Target, an HTH cro/C1-type domain-containing protein from Anaerococcus: MKINSLKIKMIMLEKGYNNGTLADKMGSTRQWLGAVLNRGHATMNYISKLAKALDVEPKEIIKPED

Starting antibody Fv: VH: QVQLVQSGAEVKKPGSSVKVSCKASGGSISKLRISWVRQAPGQGLEWMGWILRKYDKTNYAQKFQGRVIITADESSNTAYMELNSLKSEDTAVYYCAKFPEGYDSDDDDDSDSALDIWGQGTMVTVSS VL: DIVLTQTPLSLPVSLGDQASISCRSSQSLLEDDGEYFLHWYLQKPGQSPKLLIYKVSNRFSGVPDRFSGSGSGTDFTLKISRVEAEDLGVYFCSQTDEDARLTFGAGTKLELK

Folding the sequences together gives this model.
């Protein structure tokens, strides 16, 4: 599933997260989150955890696949 | 810099519980993700779970779900692993170990998914 | 669940030999192959395990350059270019997933012939 990494990073900036603090809130690792944001896609389960940690709906951070 | 020092060896009867401590120095336990790993005599390593006290999160391996309780006490800078309903096959050395997380000064460290510092181990013997 | 299969389980060597240890995962460790969270630990006799190599090929602080890691997909290798007495012990590969859950291989005992 494609994700909007730029929008996710902008939401993180607004809410005061870095990769480490957001990953900790998700129960993930900083390196795993960094890899996900760099490659621009993730599993639906990971997207769900990411959206919950950011307090947004998944549709706000998902992109249609081309 | 961080060191993890564990409590001493224990001998337990089947059906009882054990609580192993892991005291941190050189860092705050609340900012560390502390993992517990055990090793039965002559066997490999088996991950049990972790705690990240800052966010009140725990994660347990399925095998130990319902029998293991991992906690941390910020005032004593100590993590604990409690294993209930002990059986003879729970005889093992129990290790605490940390992920390199919770410190902003090392944000460029790419090792935060590996256990970089380990305690000395605690032998728990369960015998009738 | 991910299973890590190490081969061989026992590796007898002479000092100065090159040694090679394999770790194979039951499935790819990351769906789109940017980084692999596969690590190597050494447990010397009577000691706690110690981190040796993280993320496939990165040597942890203080680890000699005779240790090297490589691999991708499902196949990973640890090499020791010249075995020294201090290198004897049990080598474990390990994988860390997206929830910081760990899986360990069964271990490879590096021992003298």
């Amino acid at each position: 599933m494609k994700i909007n990494s730029l929008k996710i990073k902008m939401i993180m900036l607004e809410k005061g997260y870095n990769n480490g603090t957001l990953a900790d809130k998700m129960g993930s690792t900083r390196q795993w989150l960094g890899a996900v944001l760099n490659r621009g896609h993730a599993t639906m389960n990971y997207i769900s955890k990411l959206a919950k940690a950011l307090d947004v709906e998944p549709k706000e951070i998902i992109k249609p696949e081309d | 810099q961080v060191q993890l020092v564990q409590s001493g060896a224990e001998v337990k009867k089947p059906g009882s519980s054990v609580k192993v401590s892991c005291k941190a120095s050189g860092g705050s336990i609340s900012k560390l993700r502390i993992s517990w790993v055990r090793q039965a005599p002559g066997q490999g390593l088996e991950w049990m779970g972790w705690i990240l006290r800052k966010y009140d999160k725990t994660n347990y391996a399925q095998k130990f779900q319902g029998r293991v309780i991992i906690t941390a006490d910020e005032s004593s800078n100590t993590a604990y692993m409690e294993l209930n309903s002990l059986k003879s096959e729970d005889t093992a050395v129990y290790y605490c170990a940390k992920f390199p997380e919770g410190y902003d000064s090392d944000d460029d460290d790419d090792s935060d998914s590996a256990l970089d510092i380990w305690g000395q181990g605690t032998m728990v013997t369960v015998s009738s | 669940d991910i299973v890590l299969t190490q081969t061989p389980l026992s590796l007898p060597v002479s000092l100065g030999d090159q040694a090679s240890i394999s770790c194979r995962s039951s499935q790819s460790l990351l769906e789109d192959d940017g980084e692999y969270f596969l690590h190597w630990y050494l447990q010397k006799p009577g000691q706690s395990p110690k981190l040796l190599i993280y993320k496939v090929s990165n040597r942890f602080s203080g680890v000699p350059d005779r240790f090297s890691g490589s691999g991708s997909g499902t196949d990973f290798t640890l090499k020791i270019s010249r075995v020294e007495a201090e290198d004897l012990g049990v080598y474990f590969c390990s994988q860390t997933d997206e929830d910081a859950r760990l899986t360990f291989g069964a271990g490879t005992k590096l021992e003298l012939k």

Binder residues are marked HC (heavy chain) or LC (light chain), and unmarked residues belong to the target. Numbering is sequential along each chain. All structures and binding changes are computed predictions, not measurements.

The site spans Asp24 to Lys49. HC CDR-H1 and CDR-H2 meet helical Asp24 and Lys25 and the loop that follows, CDR-H3 hydrogen-bonds to Arg30 and Gln31, and the LC reaches Gln31, Trp32, Arg39, Asn45, Tyr46 and Lys49. Each candidate is made from and compared with the template, the best design so far.

## Candidate 1

Predicted binding of the HC R33H, HC D112N variant is a loss relative to the template. No reliable pose emerges. HC Arg33 forms a salt bridge with Asp24, which shorter, mostly neutral histidine is unlikely to reproduce. HC Asp112 accepts backbone hydrogen bonds from Arg30 and Gln31, so either mutation could be responsible.

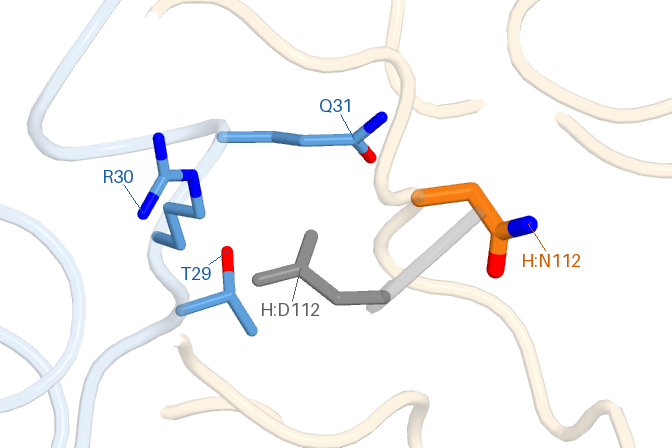
HC D112N beside Thr29, Arg30 and Gln31, with the old side chain gray, the new one orange and target residues blue. Here and below, any dashes link polar atoms that lie close in one sampled model; a bond that most other predictions lack is treated as absent in the text.

## Candidate 2

The model indicates that LC L38Y with LC E98D leaves binding about unchanged. LC Asp98 gives up the hydrogen bond to Asn45 but keeps the backbone bond to Ser28, the packing on Trp32 and Tyr46, and the Lys49 salt bridge. Neither residue at LC 38 steadily contacts the target. The template stays.

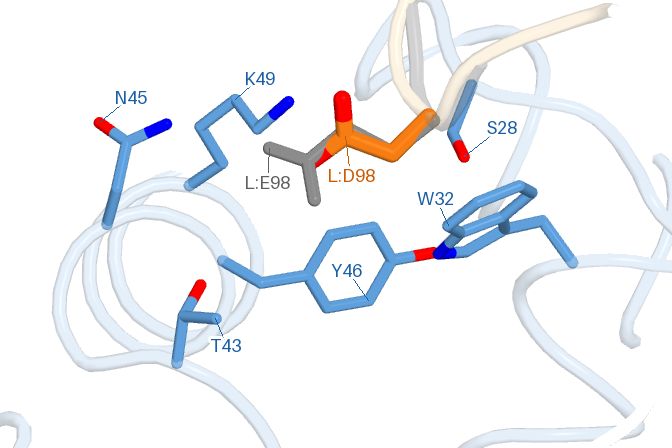
LC E98D with Ser28, Trp32, Thr43, Asn45, Tyr46 and Lys49.

## Candidate 3

Given HC K57I and LC E98M, affinity is expected to hold level. HC Ile57 only grazes the target, where lysine packs on Lys25 and Met26. LC Met98 loses the salt bridge but retains the Ser28 bond and aromatic packing, suggesting that charge is dispensable here. Neither mutation is kept.

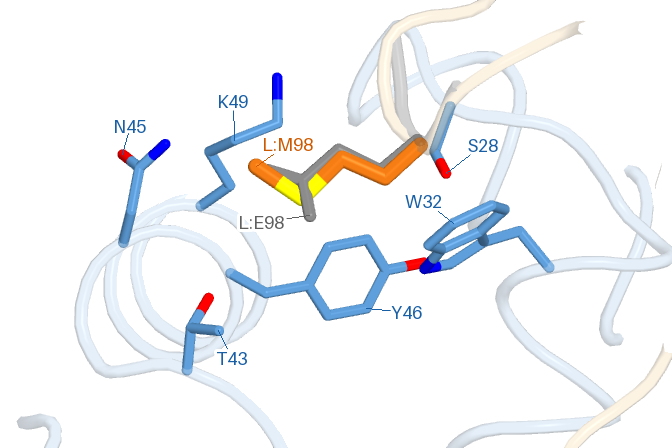
LC E98M with Ser28, Trp32, Thr43, Asn45, Tyr46 and Lys49.

## Candidate 4

With HC L52D and HC D112N in place, the binder is predicted to underperform the template. Its placement is uncertain. HC Leu52 rests on Asp24, which could repel an aspartate, but HC D112N, shared with candidate 1, may also contribute.

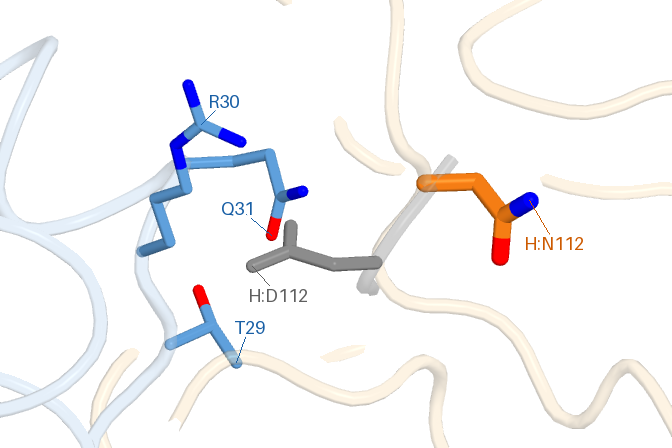
HC D112N with Thr29, Arg30 and Gln31.

## Candidate 5

Against the template, the modelled binding of LC E98H is judged worse. No dependable pose is available. Since aspartate and methionine appear tolerated, the rigid imidazole may fit poorly beside Trp32 and Tyr46.

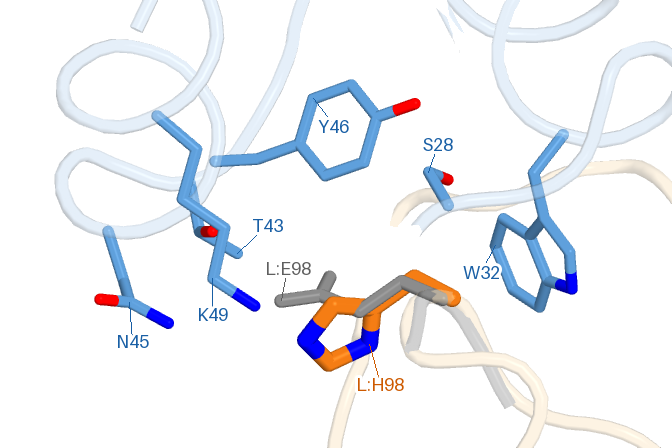
LC E98H with Ser28, Trp32, Thr43, Asn45, Tyr46 and Lys49.

## Candidate 6

For HC D106A with LC D99S, computed binding falls below the template's. The pose is unresolved. HC Asp106 only brushes Arg30, whereas LC Asp99 forms a salt bridge with Lys49. Losing that bridge is a plausible cause, though neither mutation is tested alone.

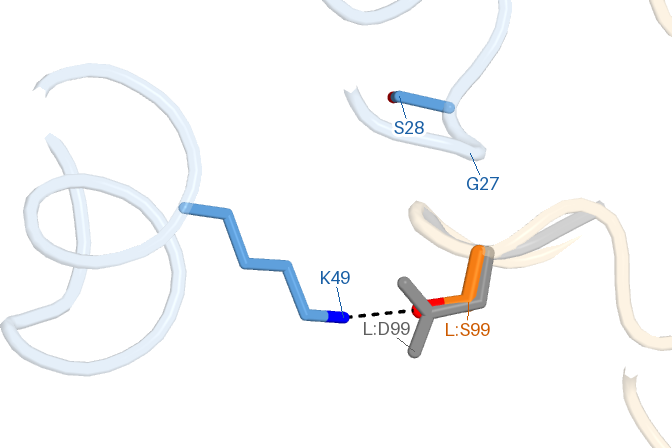
LC D99S with Gly27, Ser28 and Lys49.

## Candidate 7

The model suggests that HC L52K weakens the interface. Lysine might be expected to pair with Asp24, yet no credible pose results. With both charges disfavored, aspartate admittedly in a double mutant, this position probably needs leucine's nonpolar packing.

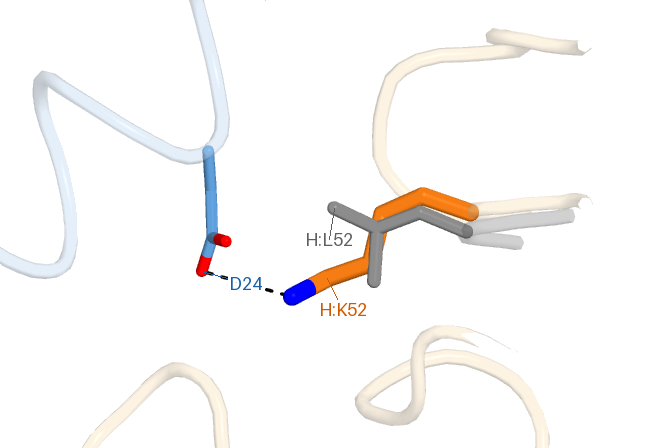
HC L52K with Asp24.

## Candidate 8

With LC E98H and LC L102H, affinity is expected to decrease. The complex cannot be placed reliably. LC Leu102 has no stable target contact, and LC E98H, unfavorable alone, could account for the result.

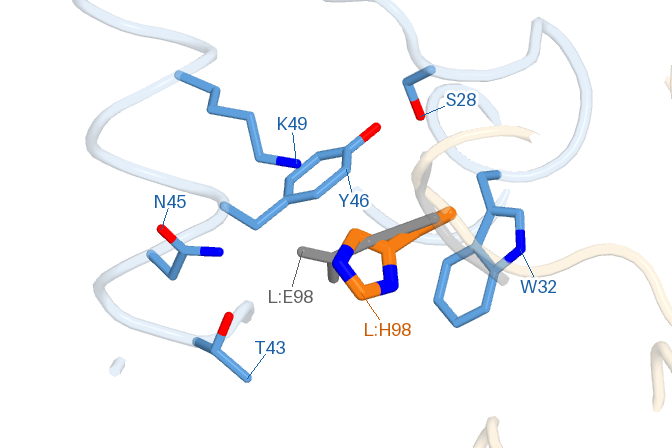
LC E98H with Ser28, Trp32, Thr43, Asn45, Tyr46 and Lys49.

## Candidate 9

Carrying HC W50F, the binder appears in the model to underperform the template. No trustworthy pose is found. HC Trp50 lies against Gly27, whose lack of a side chain exposes the backbone; a smaller ring may cover it less well.

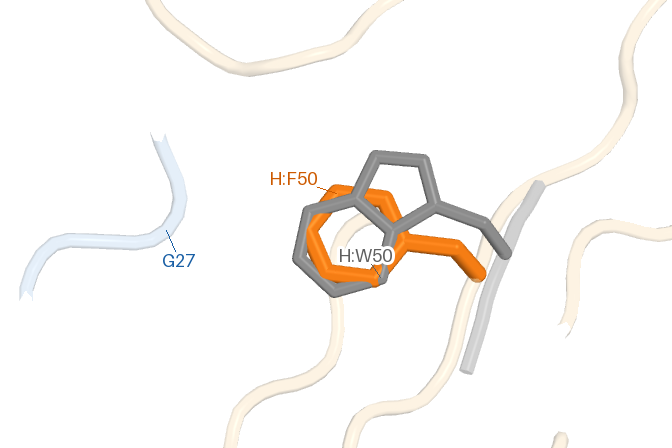
HC W50F with Gly27.

## Candidate 10

The predicted binding of HC D109S with LC F37R is judged worse. Its geometry is undetermined. HC Asp109 has no lasting contact, while LC Phe37 packs on Gln31 and Trp32, making the exchange of its ring for a charge the likelier cause.

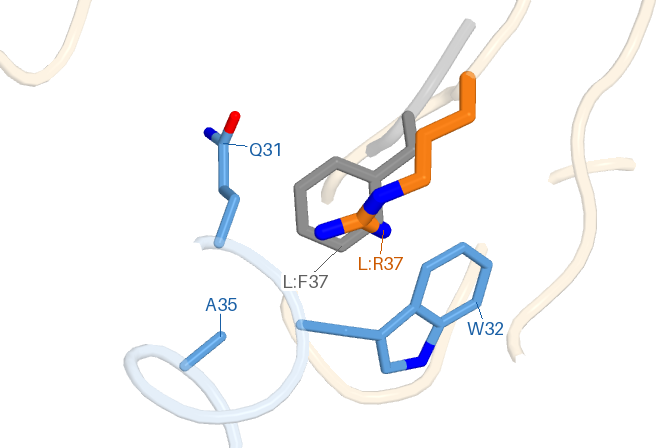
LC F37R with Gln31, Trp32 and Ala35.

## Candidate 11

For HC Y55D with HC S105D, predicted binding shows a gain over the template. HC Asp105, unlike serine, reaches the target, packing on Asn18 and Asn19 and hydrogen-bonding to the Asn19 backbone. HC Asp55 loses tyrosine's packing on Lys25 and sits near like-charged Asp24, but HC Lys54 gains a salt bridge to Asp24, perhaps compensating. The contributions cannot be separated, and both mutations enter the template.

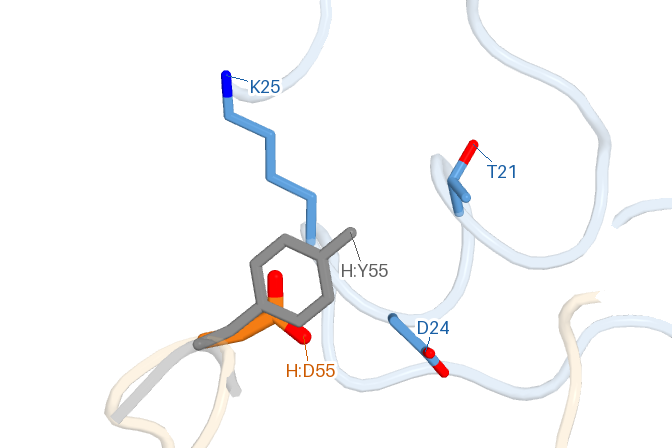
HC Y55D with Thr21, Asp24 and Lys25.

## Candidate 12

The model indicates that LC D33T strengthens the interface. Aspartate makes no steady contact from this CDR-L1 position, whereas threonine packs on Trp32 and Ala35. Its methyl group and lack of charge probably suit this nonpolar patch. LC Asp32 also gains packing on Thr43, while HC Asp110 loses a hydrogen bond to Gln31. The mutation is carried forward.

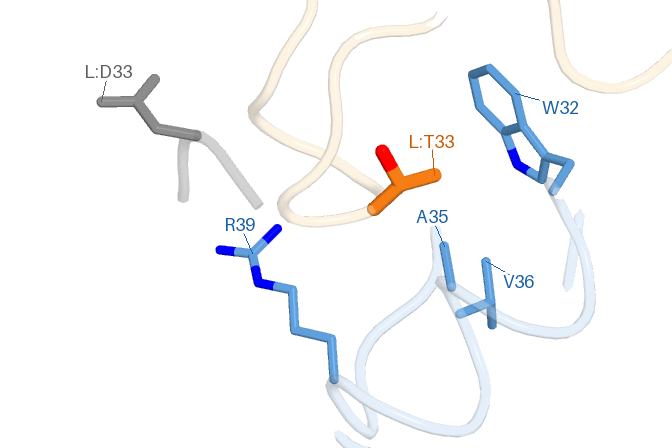
LC D33T with Trp32, Ala35, Val36 and Arg39, the old binder superposed on the new pose.

## Candidate 13

Given HC D109N, affinity is expected to stay about the same. A marginal contact with Arg30 disappears, and LC Asp32 gains hydrogen bonds to Arg39 and Thr43. Charge at HC 109 seems unimportant, and the template is unchanged.

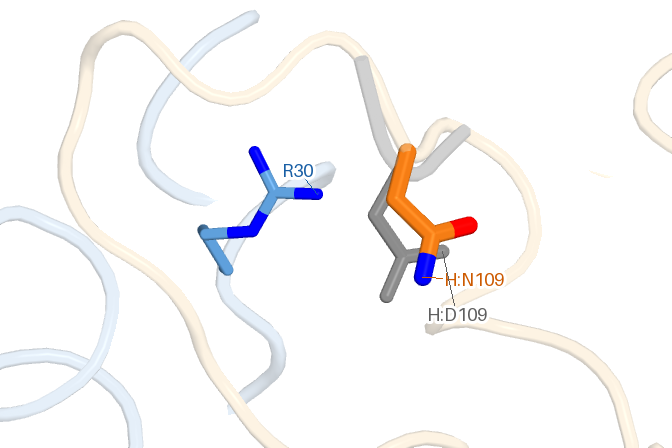
HC D109N with Arg30.

## Candidate 14

With HC W50Y and HC D112Y in place, the binder is predicted to fall far short of the template. HC Tyr50 scarcely reaches Gly27. HC Tyr112 bonds to Gln31 through its own backbone, losing the carboxylate's bonds to the Arg30 and Gln31 backbone. Both losses plausibly matter, and new contacts elsewhere do not offset them.

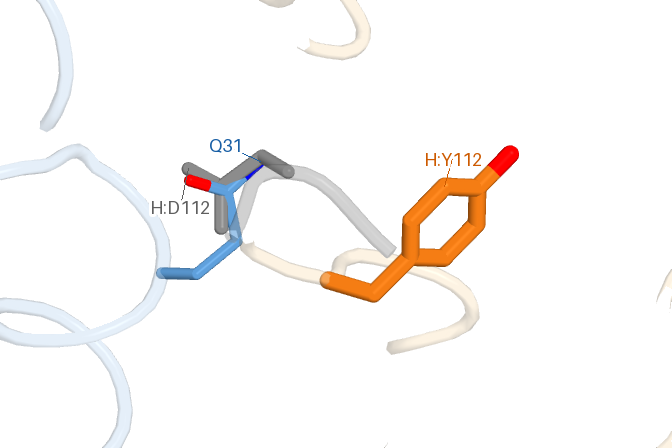
HC D112Y with Gln31, the old binder superposed on the new pose.

## Candidate 15

The modelled binding of HC G102Y with LC K55N is judged better. Where glycine only skims Arg30, HC Tyr102 packs on Gly20 and Arg30 and hydrogen-bonds to Asp24 and the Gly20 backbone. LC Asn55 turns lysine's faint contact with Gln31 into a hydrogen bond. Either may drive the gain, and both join the template.

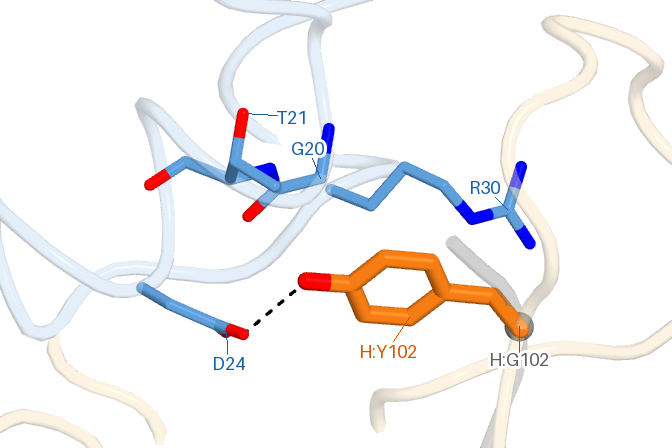
HC G102Y with Gly20, Thr21, Asp24 and Arg30.

## Candidate 16

For HC D104Y with HC A114K, computed binding shows a loss. Neither original residue steadily contacts the target, and HC Tyr104 merely brushes Asn18. HC Ser113 gains a bond to Gln31, but HC Asp110 loses its backbone bonds to Arg30 and Gln31, suggesting an unfavorable shift in CDR-H3.

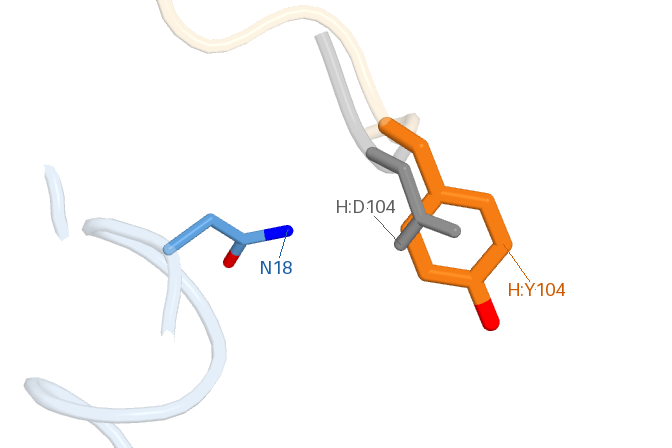
HC D104Y with Asn18.

## Candidate 17

The model suggests that HC A114K with LC F60A leaves binding roughly intact. Neither position engages the target. HC Ser113 again gains a bond to Gln31, while HC Asp110 loses only its Gln31 bond. This tentatively implicates HC D104Y in the preceding loss. The template is retained.

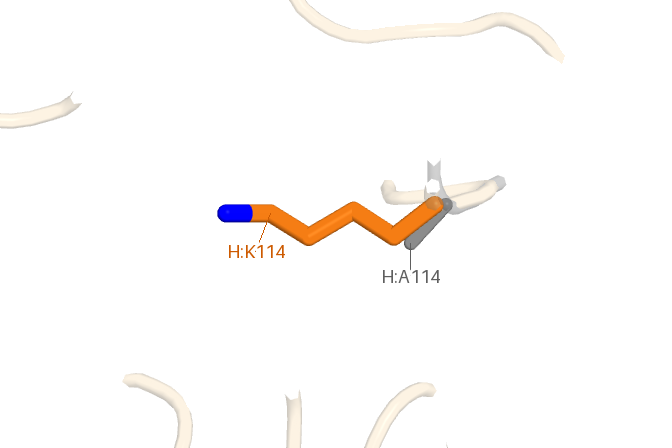
HC A114K, with no target residue near enough to be drawn.

## Candidate 18

With HC Y102L and HC S111H, affinity is expected to drop sharply. HC Leu102 still packs on Gly20 but loses tyrosine's hydrogen bonds and Arg30 packing. HC His111 hardly meets Gln31, to which serine hydrogen-bonds. Both changes remove polar contacts, so the cost cannot be assigned to one.

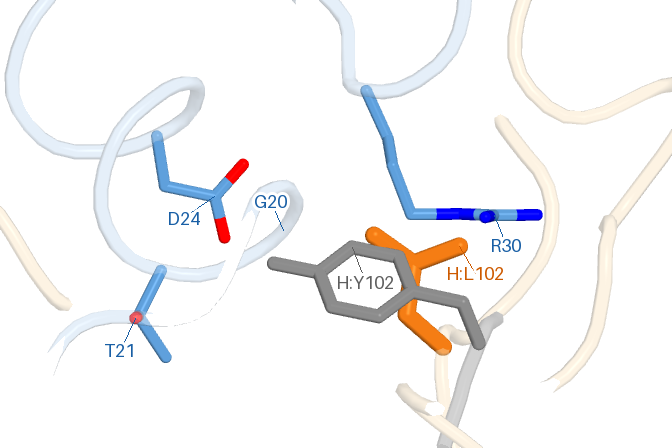
HC Y102L with Gly20, Thr21, Asp24 and Arg30.

## Resulting design

The best design overall is candidate 15: VH: QVQLVQSGAEVKKPGSSVKVSCKASGGSISKLRISWVRQAPGQGLEWMGWILRKDDKTNYAQKFQGRVIITADESSNTAYMELNSLKSEDTAVYYCAKFPEYYDDDDDDDSDSALDIWGQGTMVTVSS VL: DIVLTQTPLSLPVSLGDQASISCRSSQSLLEDTGEYFLHWYLQKPGQSPKLLIYNVSNRFSGVPDRFSGSGSGTDFTLKISRVEAEDLGVYFCSQTDEDARLTFGAGTKLELK

It carries HC Y55D, G102Y and S105D, and LC D33T and K55N. Its predicted binding is far better than the starting design's, with moderate confidence in the interface.

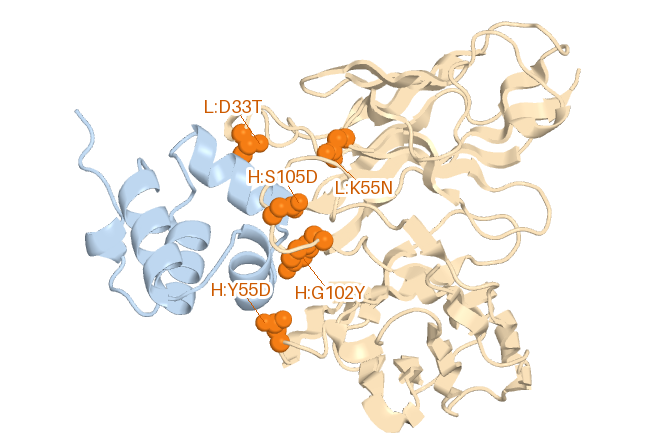
The whole final complex, with the target pale blue, the binder pale orange and side chains that differ from the start as orange spheres.

The predictions favor surrounding Asp24 with positive partners at HC 33 and 54, nonpolar leucine at HC 52, and tyrosine at HC 102, whose ring also packs on Gly20 and Arg30. Gly27 appears to want the broad ring of HC Trp50. Arg30 and Gln31 suit small polar groups, namely HC Ser111, HC Asp112 and LC Asn55, supported by CDR-H3 backbone bonds. Trp32 and Ala35 favor uncharged packing from LC Phe37 and Thr33, and Lys49 pairs with LC Asp99.

Single mutations support the preferences at HC 50, HC 52 and LC 33, while the others rest on contacts and paired changes. LC 98 appears to accept glutamate, aspartate or methionine. The predictions argue against histidine there, charge at HC 52, smaller rings at HC 50 and, less certainly, replacing HC Asp112 or HC Tyr102.